Substitutions in a nanobody against a Hirschia DUF1491 family protein

Target, a DUF1491 family protein from Hirschia: MSFAVETKLWVDALVRRASIGGAYSLVERVGDEKRGDVVIKTRRPNGDVSLIGRAFSPNEEIVFQFIRPENPIMTEAEADAYLTKRISYDADIWIVEIADKEGRHFLEERILPIIENDPFR

Starting nanobody, numbered sequentially along the chain: QVQLVESGGGLVQAGGSLRLSCAASGFHIGTGAGWWYRQAPGKEREWVAAIFPDSSVPWYADSVKGRFTISRDNAKNTVYLQMNSLKPEDTAVYYCNVREYHGGYPKNQYWGQGTQVTVSA

Predicted structure:
Amino acid sequence: MSFAVETKLWVDALVRRASIGGAYSLVERVGDEKRGDVVIKTRRPNGDVSLIGRAFSPNEEIVFQFIRPENPIMTEAEADAYLTKRISYDADIWIVEIADKEGRHFLEERILPIIENDPFR
Amino acid sequence: QVQLVESGGGLVQAGGSLRLSCAASGFHIGTGAGWWYRQAPGKEREWVAAIFPDSSVPWYADSVKGRFTISRDNAKNTVYLQMNSLKPEDTAVYYCNVREYHGGYPKNQYWGQGTQVTVSA
């Protein structure tokens, strides 16, 4: 799956959109400019982090999902562990951080719902 | 030449205090954000605190909130971390990071080399 534009242009648009919305954003890791995948790290004022990545979509639609949908709130250490492992499998990924008082991600694409209250306890 | 240099680390007993400094040279911290991270031996890095250029309200990880205070002095080109009520679990190398929150590759952030903080029981 690829974005309608080169990944760098898509990332630049996200960062600009987040800034206009009042968030602080930066490219933590530069990936492949044309076709790199992306992971978005959101950060709240207490240090809570969430990771959002692309989900499989059978119709070529760009869809996102929380990396840990049953418990999307992570510590920095948990997020870094995931990202380190993710980079070891795909060195071309971008990592974009968005620090926002409300934890917003500023994505315009569809995001799959989170999973609450795991029924298989 | 561009660098961030942390200082003020050392050995202190539990309950004690230390003040870390992060002095920038070769660039101005100006509109950048100051961040502190820490990493204990054999562990992944942990985010500690952030101070933004336009905000009077710094952000803190839950593990340090109420005990640590981040501040900045743009005239001295320096970011500070006041650490009070120190605990053995605060033992780590502390790293300063300065980030720009819009555009700019590859000059989005700068890292220091770290300063050791050791808190004995």

Every structure and binding effect described here is predicted by computation, not measured.

1. The starting nanobody serves as the parent. Its Arg99, in CDR3, lies against the target's Leu26 and forms a salt bridge with the target's Glu97. Is the Arg99Glu variant predicted to bind less or more avidly than the parent? Result: Less avidly. The variant cannot be placed reliably on the target and is set aside. Reversing the charge probably turns attraction to Glu97 into repulsion.

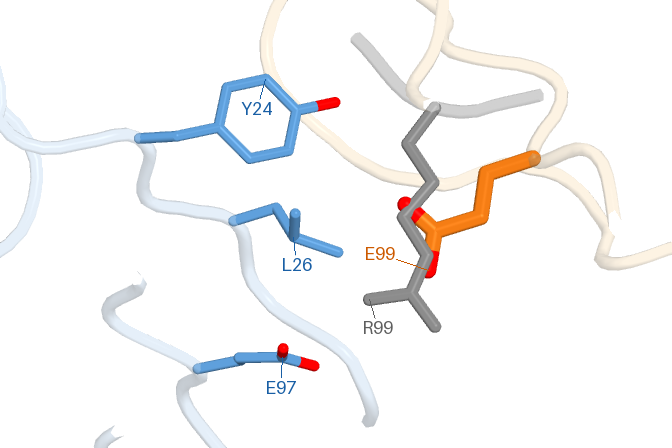
Arg99Glu is shown with target residues Tyr24, Leu26 and Glu97, with the old side chain in gray, the new one in orange and the target's residues in blue. Each close-up shows one of several predicted models, with close polar atoms joined by dashes; only those that persist from model to model count as bonds in the text.

2. The parent's Tyr101, also in CDR3, rests against Tyr24 and Ser25 on a target strand. Does Tyr101Phe reduce predicted binding? Result: Yes, it reduces it. No dependable binding arrangement emerges, and tyrosine stays. Phenylalanine keeps the ring and lacks only the hydroxyl, so that polar group seems to matter, although the parent shows no hydrogen bond from it to the target that would explain why.

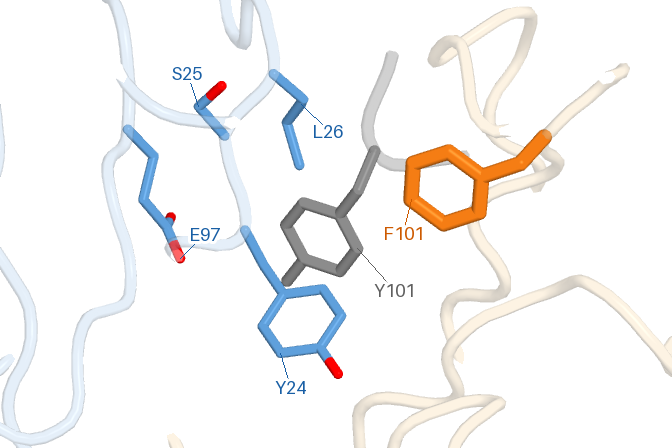
Tyr101Phe is shown with target residues Tyr24, Ser25, Leu26 and Glu97.

3. In the parent's CDR2, Trp59 covers a broad target patch made of Arg43, Arg44, Pro45, Ala99, Asp100 and Lys101, while its Tyr101 meets the target's Tyr24 and Ser25. What is the expected binding outcome of Trp59Met + Tyr101Leu? Result: Probably diminished binding. The variant's position on the target is uncertain, and neither substitution is kept. Both replace a flat aromatic ring with a smaller side chain that may cover less surface, but their separate effects cannot be told apart.

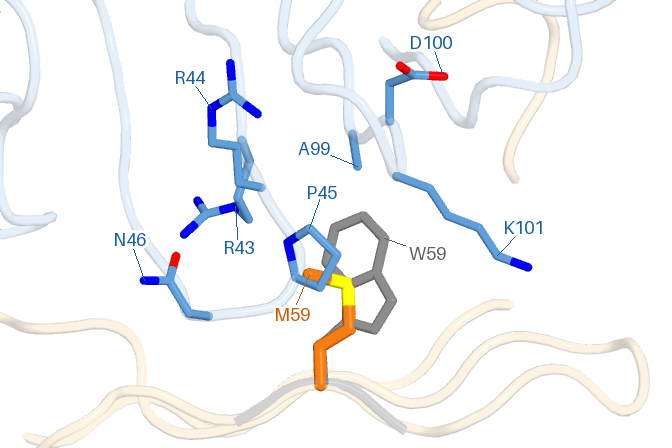
Trp59Met is shown with target residues Arg43, Arg44, Pro45, Asn46, Ala99, Asp100 and Lys101.

4. Ser55, in the parent's CDR2, has no lasting contact with the target. Is complex formation predicted to be favoured or disfavoured by Ser55Met? Result: Neither; formation is about the same, and the parent is retained. Methionine also stays clear of the target, which probably explains why its bulk is tolerated. Elsewhere, the binder's Pro106 gains contact with the target's Leu26, while its Trp35 and Trp47 lose touch with the target's Glu97 and Glu76, respectively. A backbone hydrogen bond from the binder's Asp62 to the target's Asn46 also disappears.

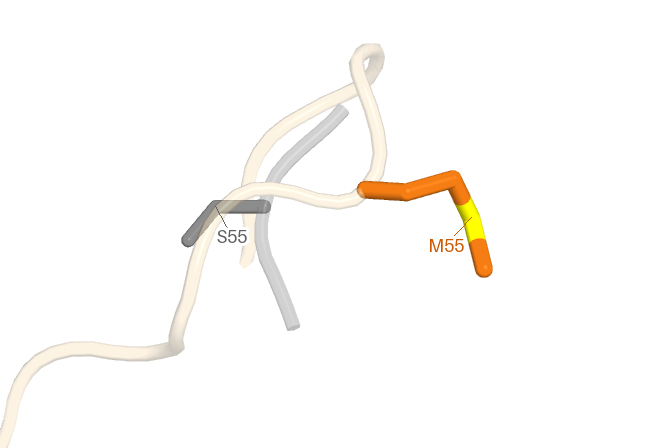
Ser55Met is shown, with no target residue near enough to be drawn.

5. The parent's Arg99 touches the target's Leu26 and pairs with its Glu97. Should the Arg99Trp variant be expected to bind less or more avidly than the parent? Result: Less avidly. The prediction settles on no convincing complex, so arginine stays. Tryptophan offers ample hydrophobic surface for a leucine but cannot form a salt bridge. Taken with the glutamate variant, this suggests that the site wants a positive charge and that bulk is no substitute.

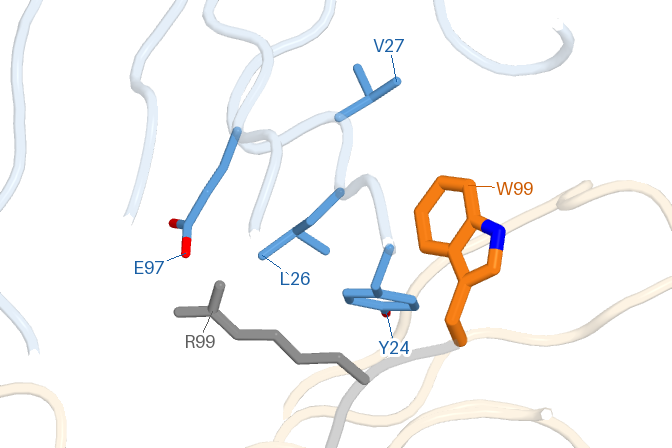
Arg99Trp is shown with target residues Tyr24, Leu26, Val27 and Glu97.

6. The parent's Ser55 sits in CDR2 without a stable target partner. Does Ser55Gly lower the predicted affinity? Result: Yes, it lowers it. The variant has no well-defined placement and is dropped. Contacts do not explain this. Since methionine is tolerated here, one possibility is that glycine, which lacks a side chain, makes the loop too flexible to hold its neighbours in position.

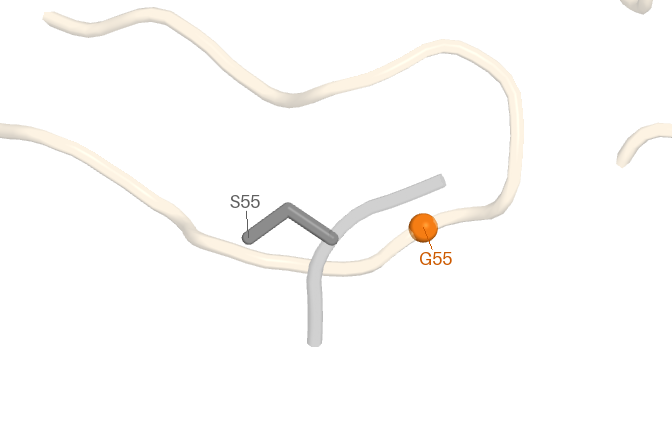
Ser55Gly is shown, with no target residue near enough to be drawn.

7. The parent's Trp35, in CDR1, lies against the target's Arg43 and Glu97. Its Asp54, in CDR2, touches the target's Tyr24 and hydrogen bonds to it. What binding outcome is expected from Trp35Arg + Asp54Ser? Result: Probably diminished binding. No trustworthy complex is predicted, and the parent stands. Arginine at 35 would remove an aromatic surface and bring a like charge near the target's Arg43, while serine may be too short to reach Tyr24. Either change could be responsible.

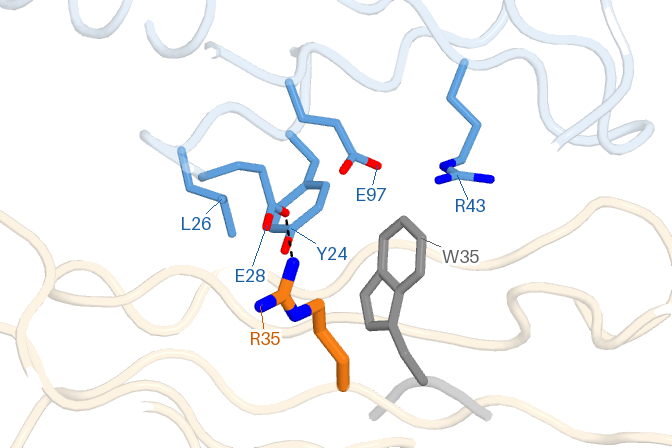
Trp35Arg is shown with target residues Tyr24, Leu26, Glu28, Arg43 and Glu97.

8. Neither Val57 in the parent's CDR2 nor Pro106 in its CDR3 makes a persistent contact with the target. Do the predictions show complex formation favoured or disfavoured by Val57Glu + Pro106Leu? Result: Favoured, by a large margin, and this variant becomes the parent. The nanobody shifts on the target. Its Leu106 lies against the target's Glu28, and both its Leu106 and Gly104 form backbone hydrogen bonds with the target's Val27. Glu57 finds no regular partner. The binder's Trp35 leaves the target's Glu97, and its framework Arg45 loses both a salt bridge to the target's Glu28 and an unfavourable closeness to the target's Lys41. Proline has no backbone NH and restricts the chain, so replacing it plausibly lets CDR3 pair with the target strand. Neither substitution is tested alone, however, so the gain belongs to the pair.

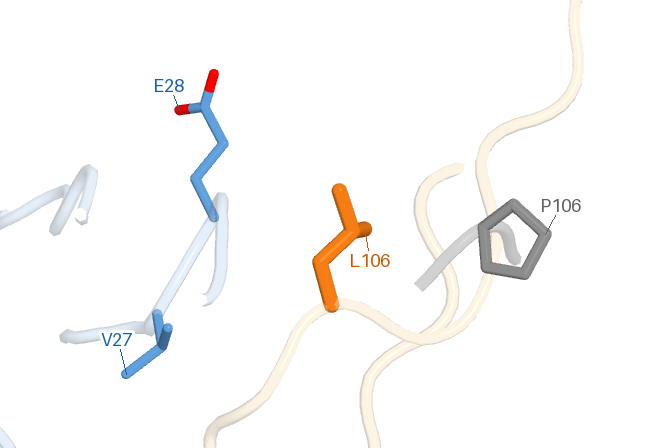
Pro106Leu is shown with target residues Val27 and Glu28, with the two designs overlaid.

9. In the new parent, Trp59 still spans the target's Arg43, Arg44, Pro45, Ala99, Asp100 and Lys101, and the binder's Tyr101 now meets the target's Tyr24 and Leu26. Is the Trp59Ile + Tyr101Val variant modelled as binding less or more avidly than the parent? Result: Less avidly, so it is not carried forward. Ile59 reaches only the target's Arg43 and Pro45, and Val101 only its Leu26. The binder's framework Glu44 also loses contact with the target's Ala77. As with the methionine and leucine pair, smaller side chains seem unable to cover what the rings cover, though the loss cannot be assigned to one position.

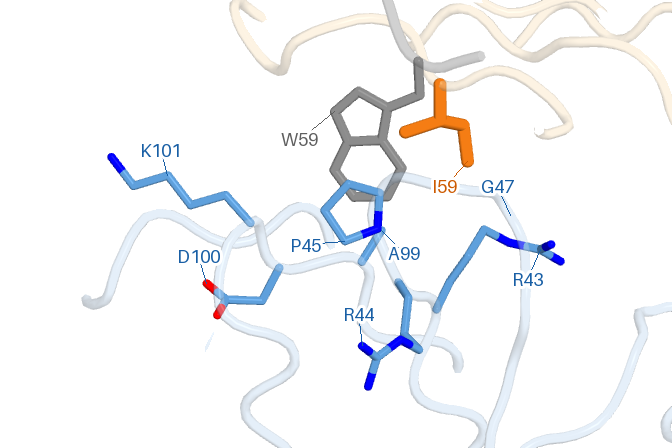
Trp59Ile is shown with target residues Arg43, Arg44, Pro45, Gly47, Ala99, Asp100 and Lys101.

10. The parent's Arg99 pairs with the target's Glu97 while lying near the like charge of the target's Arg43. Its Tyr105, in CDR3, nestles against the target's Val27, Val30 and Trp94 and hydrogen bonds to Asp12 on a target helix. Does Arg99Val + Tyr105Lys reduce predicted binding? Result: Yes, it reduces it greatly. The variant cannot be positioned with any certainty and is discarded. It gives up both a salt bridge and a well-seated aromatic ring, and this variant alone does not reveal which matters more.

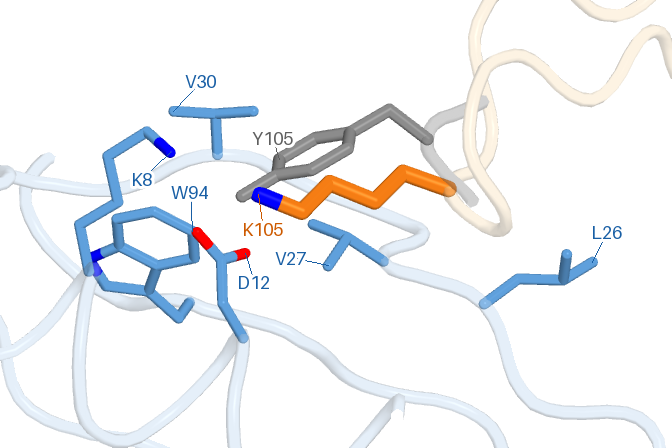
Tyr105Lys is shown with target residues Lys8, Asp12, Leu26, Val27, Val30 and Trp94.

11. The parent's Tyr105 touches the target's Val27, Val30, Trp94 and Asp12. What is the expected binding outcome of Tyr105Lys by itself, with Arg99 left in place? Result: Probably much diminished binding. Again no reliable complex appears, and tyrosine stays. This substitution is therefore enough for a large predicted loss, which leaves the effect of Arg99Val unknown. Lysine could in principle pair with Asp12, but its charged, flexible chain is probably a poor match for the valines and tryptophan, and the target's Lys8 is nearby. Tyrosine suits both parts of the site, with a ring for the hydrophobic residues and a hydroxyl for the acid.

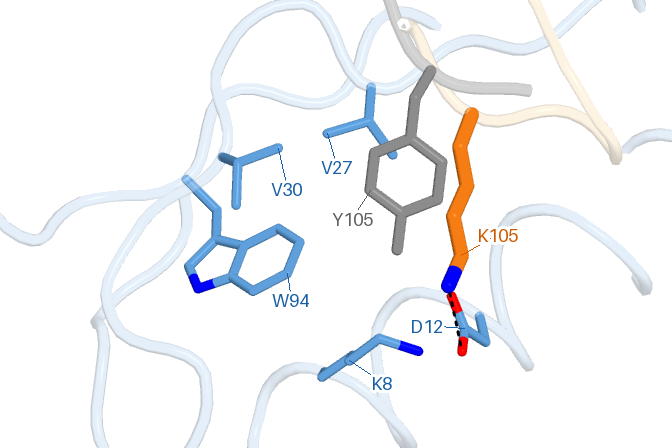
Tyr105Lys is shown with target residues Lys8, Asp12, Val27, Val30 and Trp94.

12. The parent's Leu106 rests against the target's Glu28 and makes a backbone hydrogen bond with its Val27. Is predicted complex formation favoured or disfavoured by Leu106His? Result: Disfavoured, and leucine is kept. His106 preserves the backbone bond but touches the target's Leu26 instead of Glu28, and the binder's Tyr105 loses contact with the target's Trp94. Backbone pairing is apparently not the whole requirement: the side chain at 106 may also help to seat the neighbouring tyrosine.

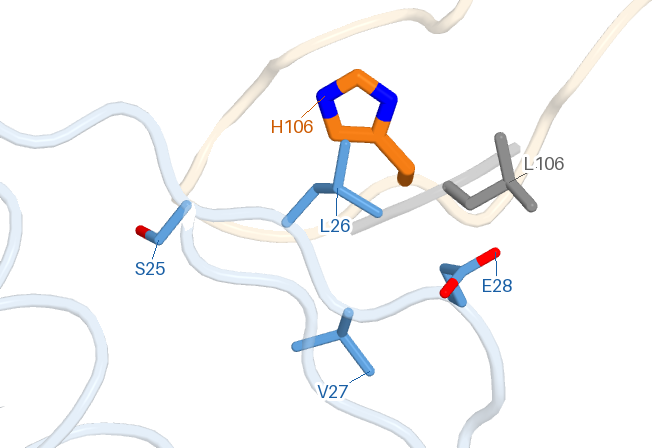
Leu106His is shown with target residues Ser25, Leu26, Val27 and Glu28.

13. Ser56, in the parent's CDR2, makes no consistent contact with the target. Is the Ser56Asp variant predicted to bind less or more avidly than the parent? Result: More avidly, and it becomes the parent. Asp56 has no stable target partner either, but its neighbours gain some. The binder's Ser55 now touches and hydrogen bonds to the target's Tyr24, and its Glu57 forms a salt bridge with the target's Lys101. The binder's Arg99 moves away from the target's Arg43 and gives up its salt bridge with Glu97, pairing with the target's Glu28 in this design. The benefit appears indirect, perhaps because aspartate favours a CDR2 shape that presents the adjacent side chains better.

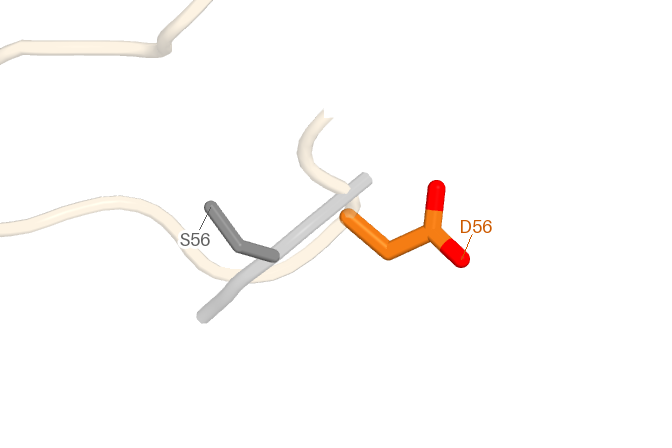
Ser56Asp is shown, with no target residue near enough to be drawn.

14. In this parent, Asp54 of CDR2 no longer holds a contact with the target, and Asn108 of CDR3 has none either. Does Asp54Arg + Asn108Gly weaken predicted binding? Result: Yes, it weakens it, and the parent is unchanged. Arg54 only grazes the target's Tyr24, and Gly108 makes no lasting contact. The binder's Tyr37 gains a hydrogen bond to the target's Glu76, and its Arg99 returns to the target's Glu97, close to the like charge of Arg43. These contacts give no clear explanation, although glycine might loosen CDR3.

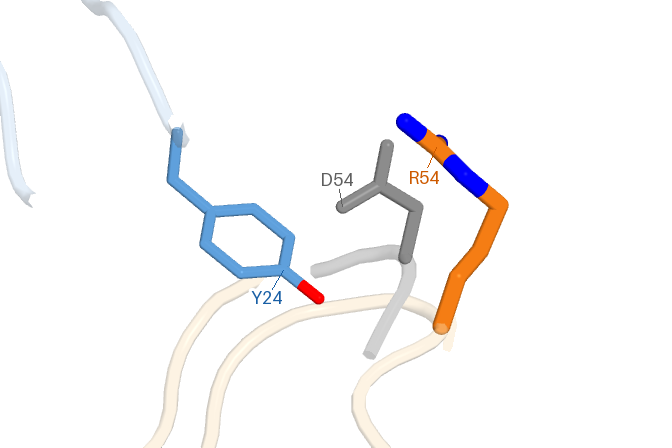
Asp54Arg is shown with target residue Tyr24.

15. The parent's Asp54 in CDR2 and Gln109 at the end of CDR3 both lack stable target contacts. What binding outcome is expected from Asp54Arg + Gln109Asn? Result: Probably unchanged binding, so the parent is retained. Neither new side chain engages the target consistently. Arginine at 54 can thus be tolerated, which points to Asn108Gly as the likelier cause of the previous loss, though no variant isolates it.

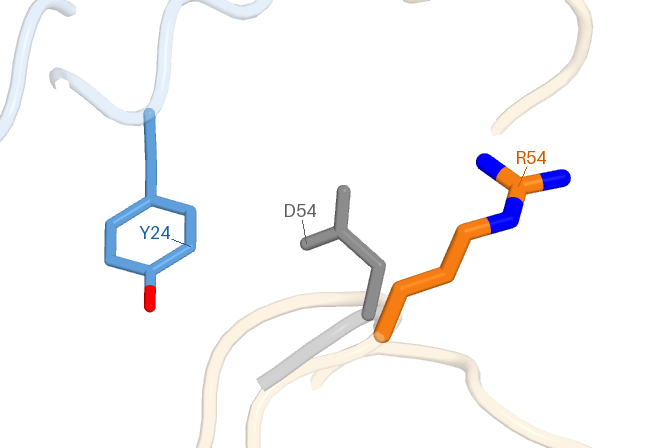
Asp54Arg is shown with target residue Tyr24.

The best design overall is variant 13, which carries Ser56Asp + Val57Glu + Pro106Leu. It is predicted to bind far better than the starting nanobody, and its modelled interface is of moderate confidence.

Final sequence: QVQLVESGGGLVQAGGSLRLSCAASGFHIGTGAGWWYRQAPGKEREWVAAIFPDSDEPWYADSVKGRFTISRDNAKNTVYLQMNSLKPEDTAVYYCNVREYHGGYLKNQYWGQGTQVTVSA

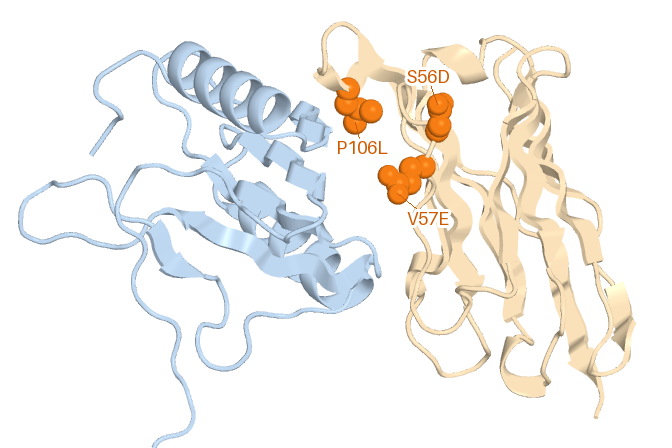
The whole final complex is shown with the target in pale blue, the binder in pale orange and the side chains that differ from the start as orange spheres.

Against this target, the predictions favour a CDR3 that pairs with the strand around the target's Val27 through the backbones of binder residues 104 and 106. Leucine is the preferred side chain among those tried at 106. Tyrosine at 105 supplies a ring for the target's Val27, Val30 and Trp94 and a hydroxyl for its Asp12. Tyrosine is also favoured at 101, where it finally lies against the target's Leu26 and hydrogen bonds to its Glu28. Position 99 appears to need a positive side chain within reach of the target's Glu28 or Glu97.

In CDR2, the predictions favour a broad aromatic at 59 over the target's Arg43 to Pro45, Ala99 and Asp100, although this is tested only in paired substitutions. They also favour aspartate at 56, which accompanies contacts from Ser55 to the target's Tyr24 and from Glu57 to the target's Lys101. The binder's Trp35 remains against the target's Arg43. Its framework adds contacts that no variant tests, including Arg45 with the target's Asp80 and Trp47 and Asp62 with the target's Asn46.

The predictions argue most strongly against lysine at 105. They also discourage glutamate or tryptophan at 99, phenylalanine at 101, histidine at 106, glycine at 55, and shrinking the aromatics at 59 and 101 together.